# Editing a nanobody against a RelE/ParE family toxin

The site on this type II toxin-antitoxin system RelE/ParE family toxin poses a problem of mixed chemistry. Its helices and neighbouring strand offer aliphatic and aromatic surfaces interspersed with acids and bases, so a binder has to cover the greasy parts without stranding polar groups. All structures and binding changes here are computed, not measured at the bench.

Target: MQCTTHYPTREKVISRTTLRLTDAAASDLAEIWKHIAVEASEEIATRFLTCVVARFDQVLRFPMSGSPRPQLATHLRVIFHDNYAIYYLPRLNEIVIVRVLHGSRDLEAIAEEEGFAL

Starting nanobody: QVQLVESGGGLVQAGGSLRLSCAASGFTFGILMMGWYRQAPGKEREFVAAIFWSDGSTYYADSVKGRFTISRDNAKNTVYLQMNSLKPEDTAVYYCAVLGFSAYRSGGYYEYWGQGTQVTVSS

Numbering is sequential along each chain, without an antibody scheme. Every edit is to the binder, and each step is compared with the parent sequence, the best design up to that point.

## Step 1: Ser106His + Gly108His

The Ser106His + Gly108His variant should bind about as well as the parent sequence, by prediction, and is set aside. In CDR3, His106 only grazes target Asp57, as serine did, and His108 brushes target Thr50. The pose shifts and binder Tyr37 gains a hydrogen bond to target Glu42, but neither imidazole finds a firm partner.

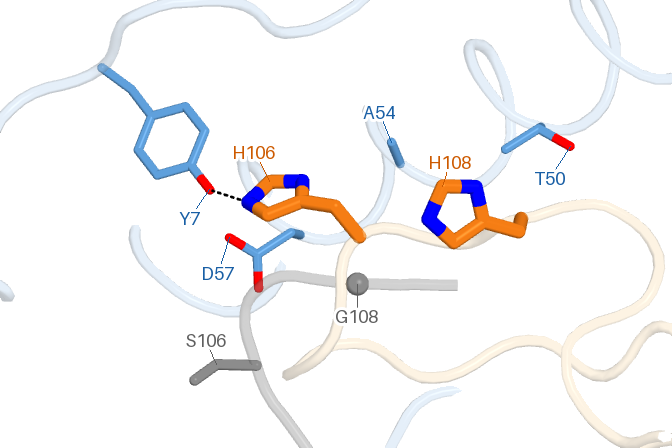
Ser106His + Gly108His near target Thr50 and Asp57, with the old binder laid onto the new pose, old side chains gray, new ones orange and target residues blue. These views use one predicted model apiece and draw its polar contacts as dashes; the text goes by what most predictions agree on, which may be fewer bonds.

## Step 2: Ser57Gly + Gly107Gln

Ser57Gly + Gly107Gln leaves predicted affinity essentially unchanged and is not kept. CDR2 position 57 loses its hydrogen bond to target Lys34, while CDR3 position 107 trades a backbone hydrogen bond to target Asp57 for contact with target Arg10. New packing by binder Tyr104 and Ser106 may offset the losses.

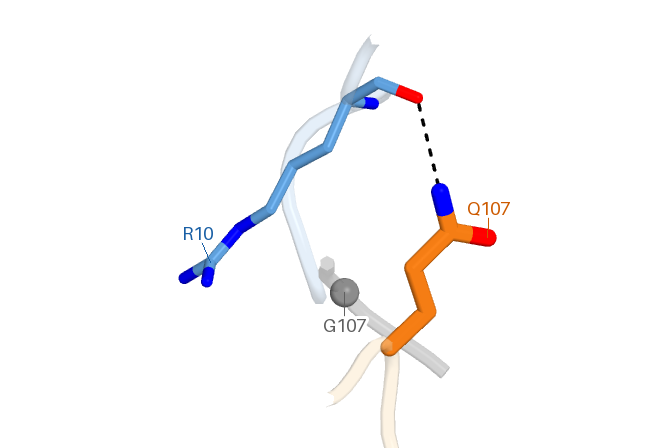
Gly107Gln beside target Arg10, with the old binder laid onto the new pose.

## Step 3: Phe52Tyr

Under Phe52Tyr, modelled affinity drops steeply, and the edit is discarded. Phe52 in CDR2 lies against target Ala30 and Trp33, whereas the variant cannot be placed reliably. This nonpolar spot probably offers neither room nor a partner for the added hydroxyl.

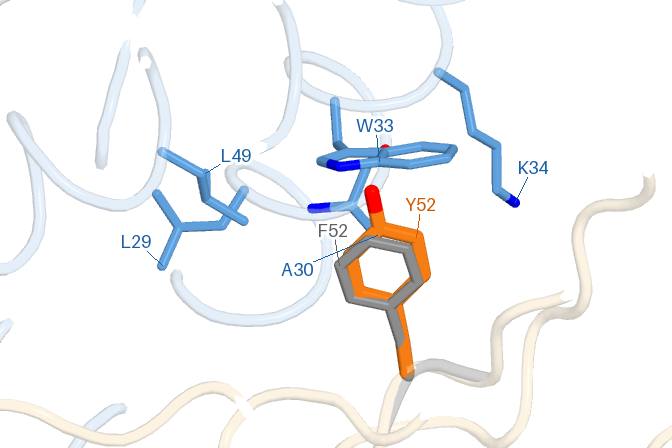
Phe52Tyr laid onto the earlier pose, near target Ala30 and Trp33.

## Step 4: Met33Ser

Think of Met33Ser as a predicted downgrade to binding, so methionine stays. This CDR1 side chain rests on the indole of target Trp33. Serine makes no lasting contact, presumably being too short to cover the ring.

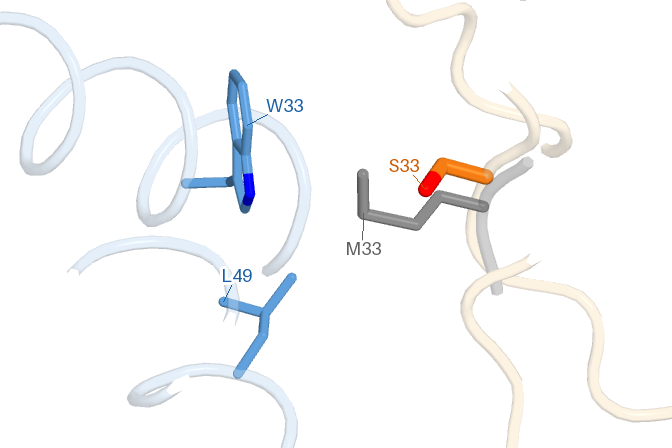
Met33Ser with target Trp33 and Leu49.

## Step 5: Gly100Ala

The bottom line on Gly100Ala is improved predicted binding, and it enters the parent sequence. Glycine skims target Val53 and alanine has no steady partner, so contacts do not explain the gain. The methyl group might restrain CDR3.

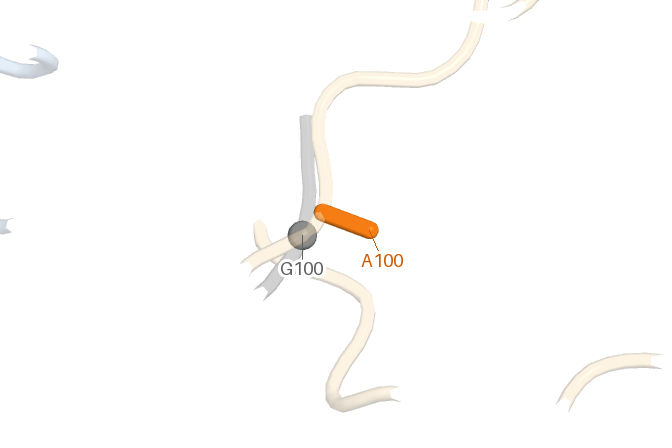
Gly100Ala, with no target residue close enough to draw.

## Step 6: Phe52Tyr + Ser54Ala

With Phe52Tyr + Ser54Ala installed, the binder is predicted to be far inferior, and the pair is dropped. In the parent sequence, Phe52 meets target Ala30, Trp33 and Lys34, while Ser54 grazes target Ala26 and Ser27. The variant's placement is uncertain, which the tyrosine alone could explain, given step 3.

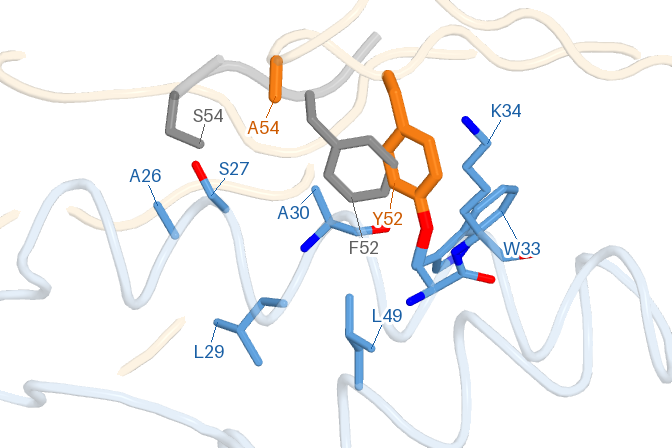
Phe52Tyr + Ser54Ala near target Ala26, Ser27, Ala30 and Trp33.

## Step 7: Phe52Gln + Ser102Met

The Phe52Gln + Ser102Met variant is expected to bind much less tightly and is discarded. No dependable binding geometry emerges. Losing the phenyl ring beside target Trp33 is a plausible cause, although methionine also adds bulk where CDR3 Ser102 lightly touched target Leu19 and Leu60.

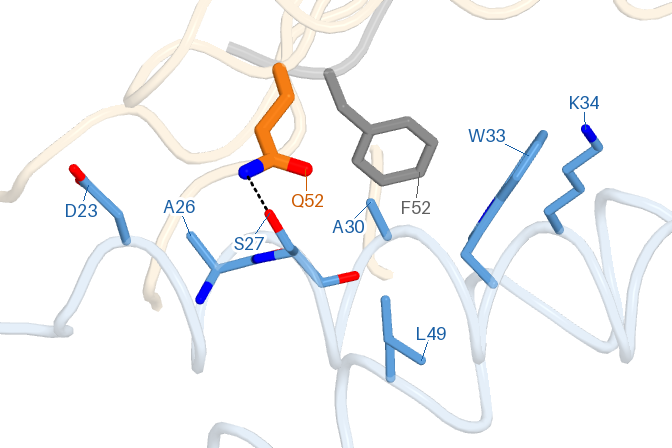
Phe52Gln near target Ala30, Trp33 and Lys34.

## Step 8: Phe101Tyr + Arg105Thr

Phe101Tyr + Arg105Thr raises predicted affinity, and both CDR3 edits carry forward. Tyr101 keeps the ring's contacts with target Leu19, Leu21 and Val53 and adds target Phe56. Arg105 sat against the like-charged target Arg61, which the neutral threonine merely brushes. Better packing, relieved repulsion or both could be responsible.

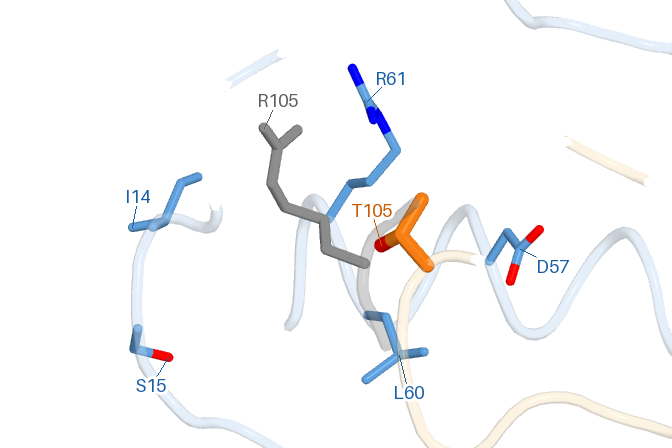
Arg105Thr near target Asp57, Leu60 and Arg61.

## Step 9: Ser54Ile + Thr58Glu

Under Ser54Ile + Thr58Glu, computed affinity hardly moves, and the parent sequence stands. Ile54 reaches target Leu21, Asp23 and Ala26, making fuller contact than serine but offering the aspartate no polar partner. Nearby in CDR2, Glu58 only skims target Lys34, like the threonine before it, without forming a salt bridge.

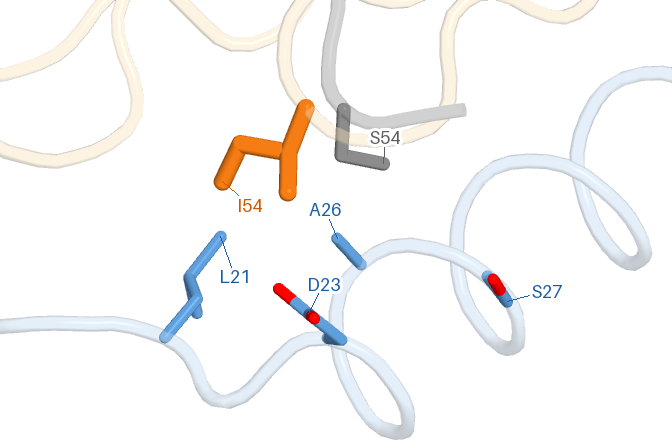
Ser54Ile among target Leu21, Asp23, Ala26 and Ser27.

## Step 10: Leu32Asp

Leu32Asp amounts to a severe downgrade in predicted binding and is not kept. Leu32 in CDR1 nestles against target Leu29 and Leu49, while the aspartate variant has no trustworthy placement. Burying a carboxylate among leucines would cost its hydration with little in return.

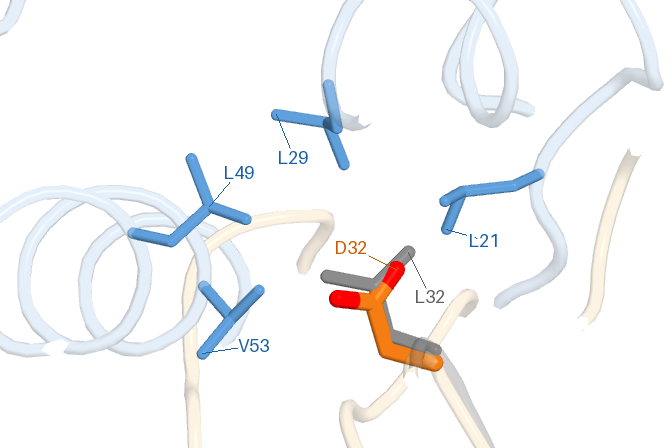
Leu32Asp laid onto the earlier pose, near target Leu29 and Leu49.

## Step 11: Ser54Gln + Ser102Pro

For Ser54Gln + Ser102Pro, the prediction is improved binding, and both join the parent sequence. Each replaces a serine that made only glancing contact. Gln54 hydrogen-bonds to target Asp23 and the backbone of target Leu21, and leans on target Ala26. Pro102 sits against target Val53, Phe56, Asp57 and Leu60, where its compact ring may both fill space and stiffen the loop. The two contributions cannot be separated.

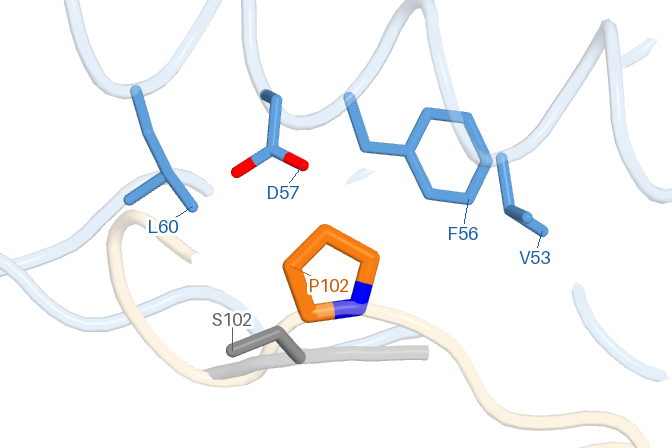
Ser102Pro against target Val53, Phe56, Asp57 and Leu60.

## Step 12: Gln54Met + Glu111His

With Gln54Met + Glu111His installed, the binder is modelled as roughly equivalent, so neither is adopted. Met54 lies against target Leu21 and Ala26 without glutamine's hydrogen bonds, and CDR3 position 111 loses its salt bridge to target Arg47. Binder Tyr37 newly engages target Glu42, perhaps compensating, though other contacts also lapse.

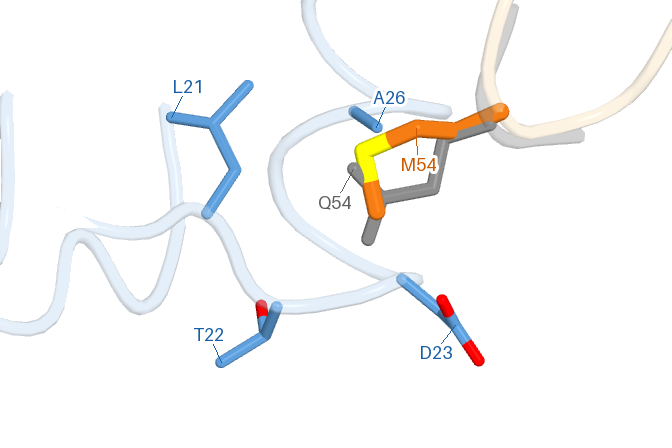
Gln54Met near target Leu21, Asp23 and Ala26.

## Step 13: Thr58Val

The Thr58Val variant is predicted to bind about as well as the parent sequence, which stays. Both side chains only brush target Lys34, so exchanging a hydroxyl for a methyl probably matters little at this edge.

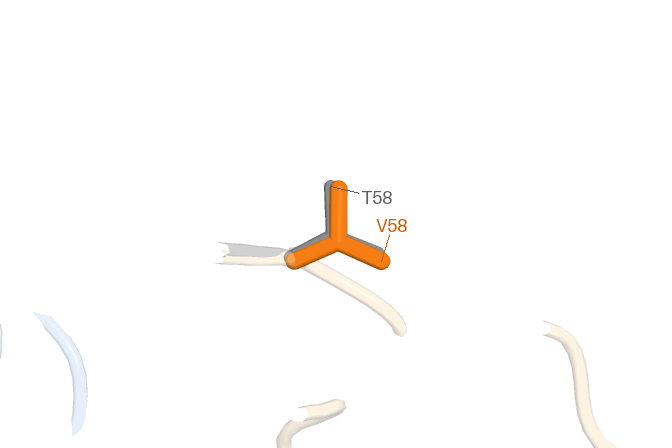
Thr58Val, with no target residue close enough to draw.

## Step 14: Met33Lys + Ser106Tyr

Met33Lys + Ser106Tyr sharply lowers predicted affinity and is dropped. Binder Lys33 still contacts target Trp33 and forms a salt bridge with target Glu42, but Tyr106 loses serine's hydrogen bonds to target Asp57. The pose shifts, and binder Tyr59 and Thr105 lose contacts. Either a partly buried charge or the bulky ring could outweigh the new ion pair.

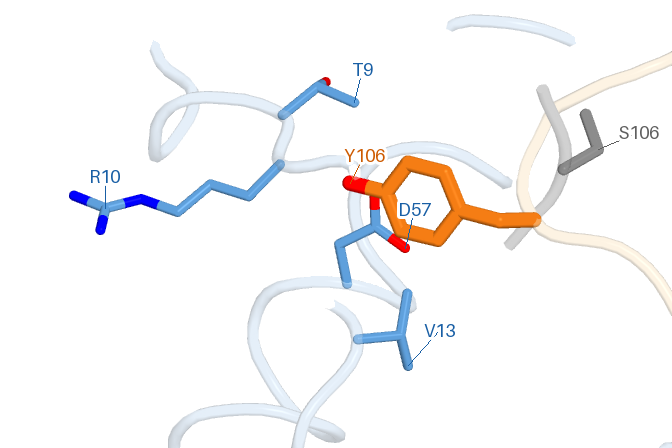
Ser106Tyr near target Arg10 and Asp57, with the old binder laid onto the new pose.

## Step 15: Thr105Pro

Under Thr105Pro, modelled affinity stays about level, and threonine remains. The side chain's contact moves from target Arg61 to Leu60, while binder Tyr101 slips away from target Phe56. The position seems to tolerate either compact, uncharged residue.

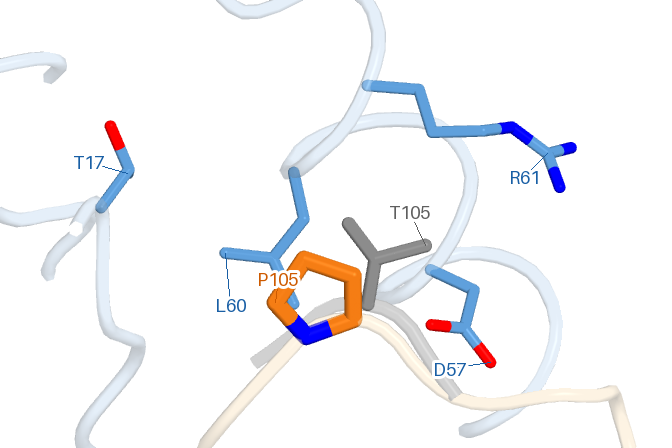
Thr105Pro near target Leu60 and Arg61.

## Step 16: Ser57Ala + Tyr59Arg

Think of Ser57Ala + Tyr59Arg as a predicted downgrade, and it goes no further. Ala57 cannot keep the hydrogen bond to target Lys34. Arg59 in CDR2 gains a salt bridge to target Glu42 and still meets target Trp33 and Ala37, but loses tyrosine's contact with target Lys34 and Val38. Since step 2 tolerated losing Ser57, the missing aromatic ring is the likelier cause, though it is not tested alone.

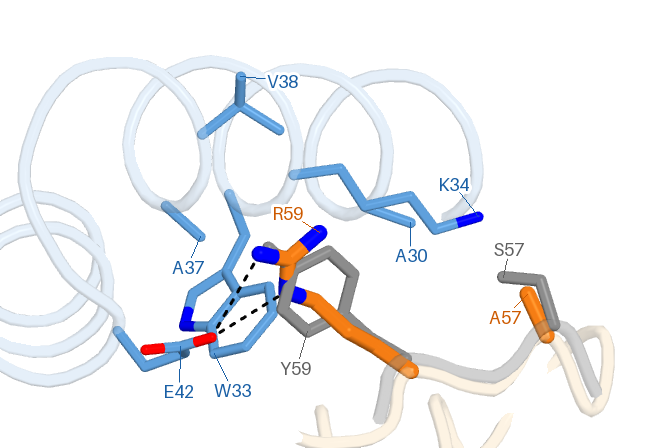
Ser57Ala + Tyr59Arg near target Trp33, Lys34, Val38 and Glu42.

## Step 17: Ala100Gly

The bottom line on Ala100Gly is little change in predicted binding, so alanine stays. Both residues just skim target Val53. Binder Gly107 gains a backbone hydrogen bond to target Asp57 as other CDR3 contacts loosen. Alanine's earlier advantage may have faded now that proline constrains the loop.

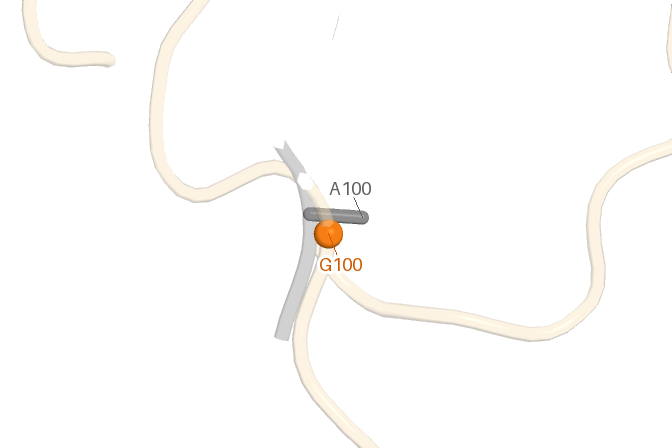
Ala100Gly, with no target residue close enough to draw.

## Step 18: Gln54Ile

With Gln54Ile installed, the binder is expected to be about equivalent, and glutamine is retained. Isoleucine rests against target Leu21 and Ala26 without hydrogen bonding. Nonpolar contact apparently serves as well here, so the amide's bonds look dispensable.

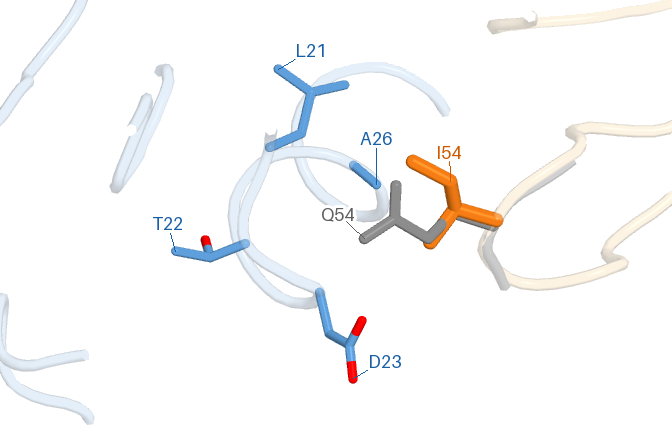
Gln54Ile near target Leu21, Asp23 and Ala26.

## The resulting design

The best design is the parent sequence from step 11, carrying Ser54Gln + Gly100Ala + Phe101Tyr + Ser102Pro + Arg105Thr. It is predicted to bind far better than the starting nanobody, with a confidently modelled interface.

Final sequence: QVQLVESGGGLVQAGGSLRLSCAASGFTFGILMMGWYRQAPGKEREFVAAIFWQDGSTYYADSVKGRFTISRDNAKNTVYLQMNSLKPEDTAVYYCAVLAYPAYTSGGYYEYWGQGTQVTVSS

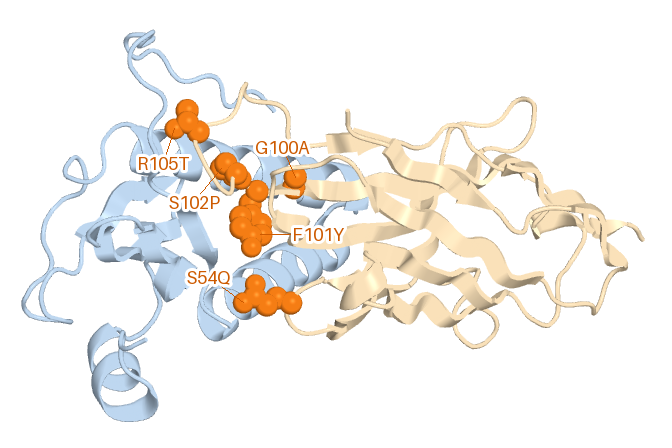
The whole final complex, with the target pale blue, the binder pale orange and side chains that differ from the start as orange spheres.

## What this target wants

The predictions favor nonpolar cover for target Leu29, Ala30, Trp33 and Leu49, supplied by binder Leu32, Met33 and Phe52, with Tyr59 extending along the helix. In CDR3, they favor an aromatic residue at 101 against target Leu19, Leu21 and Val53, proline at 102 near target Phe56 and Leu60, and a compact neutral residue at 105 beside target Arg61, although these preferences come from paired edits. Binder Ser106 provides a small hydrogen-bonding partner for target Asp57. Position 54 accepts glutamine or a sizeable nonpolar side chain, and position 58 is permissive.

The predictions argue against a charge at binder position 32, a short polar residue at 33 and even an added hydroxyl on Phe52. They also discourage trading Met33 or Tyr59 for a salt bridge to target Glu42, since both variants that do so, each with a second edit, lose predicted affinity.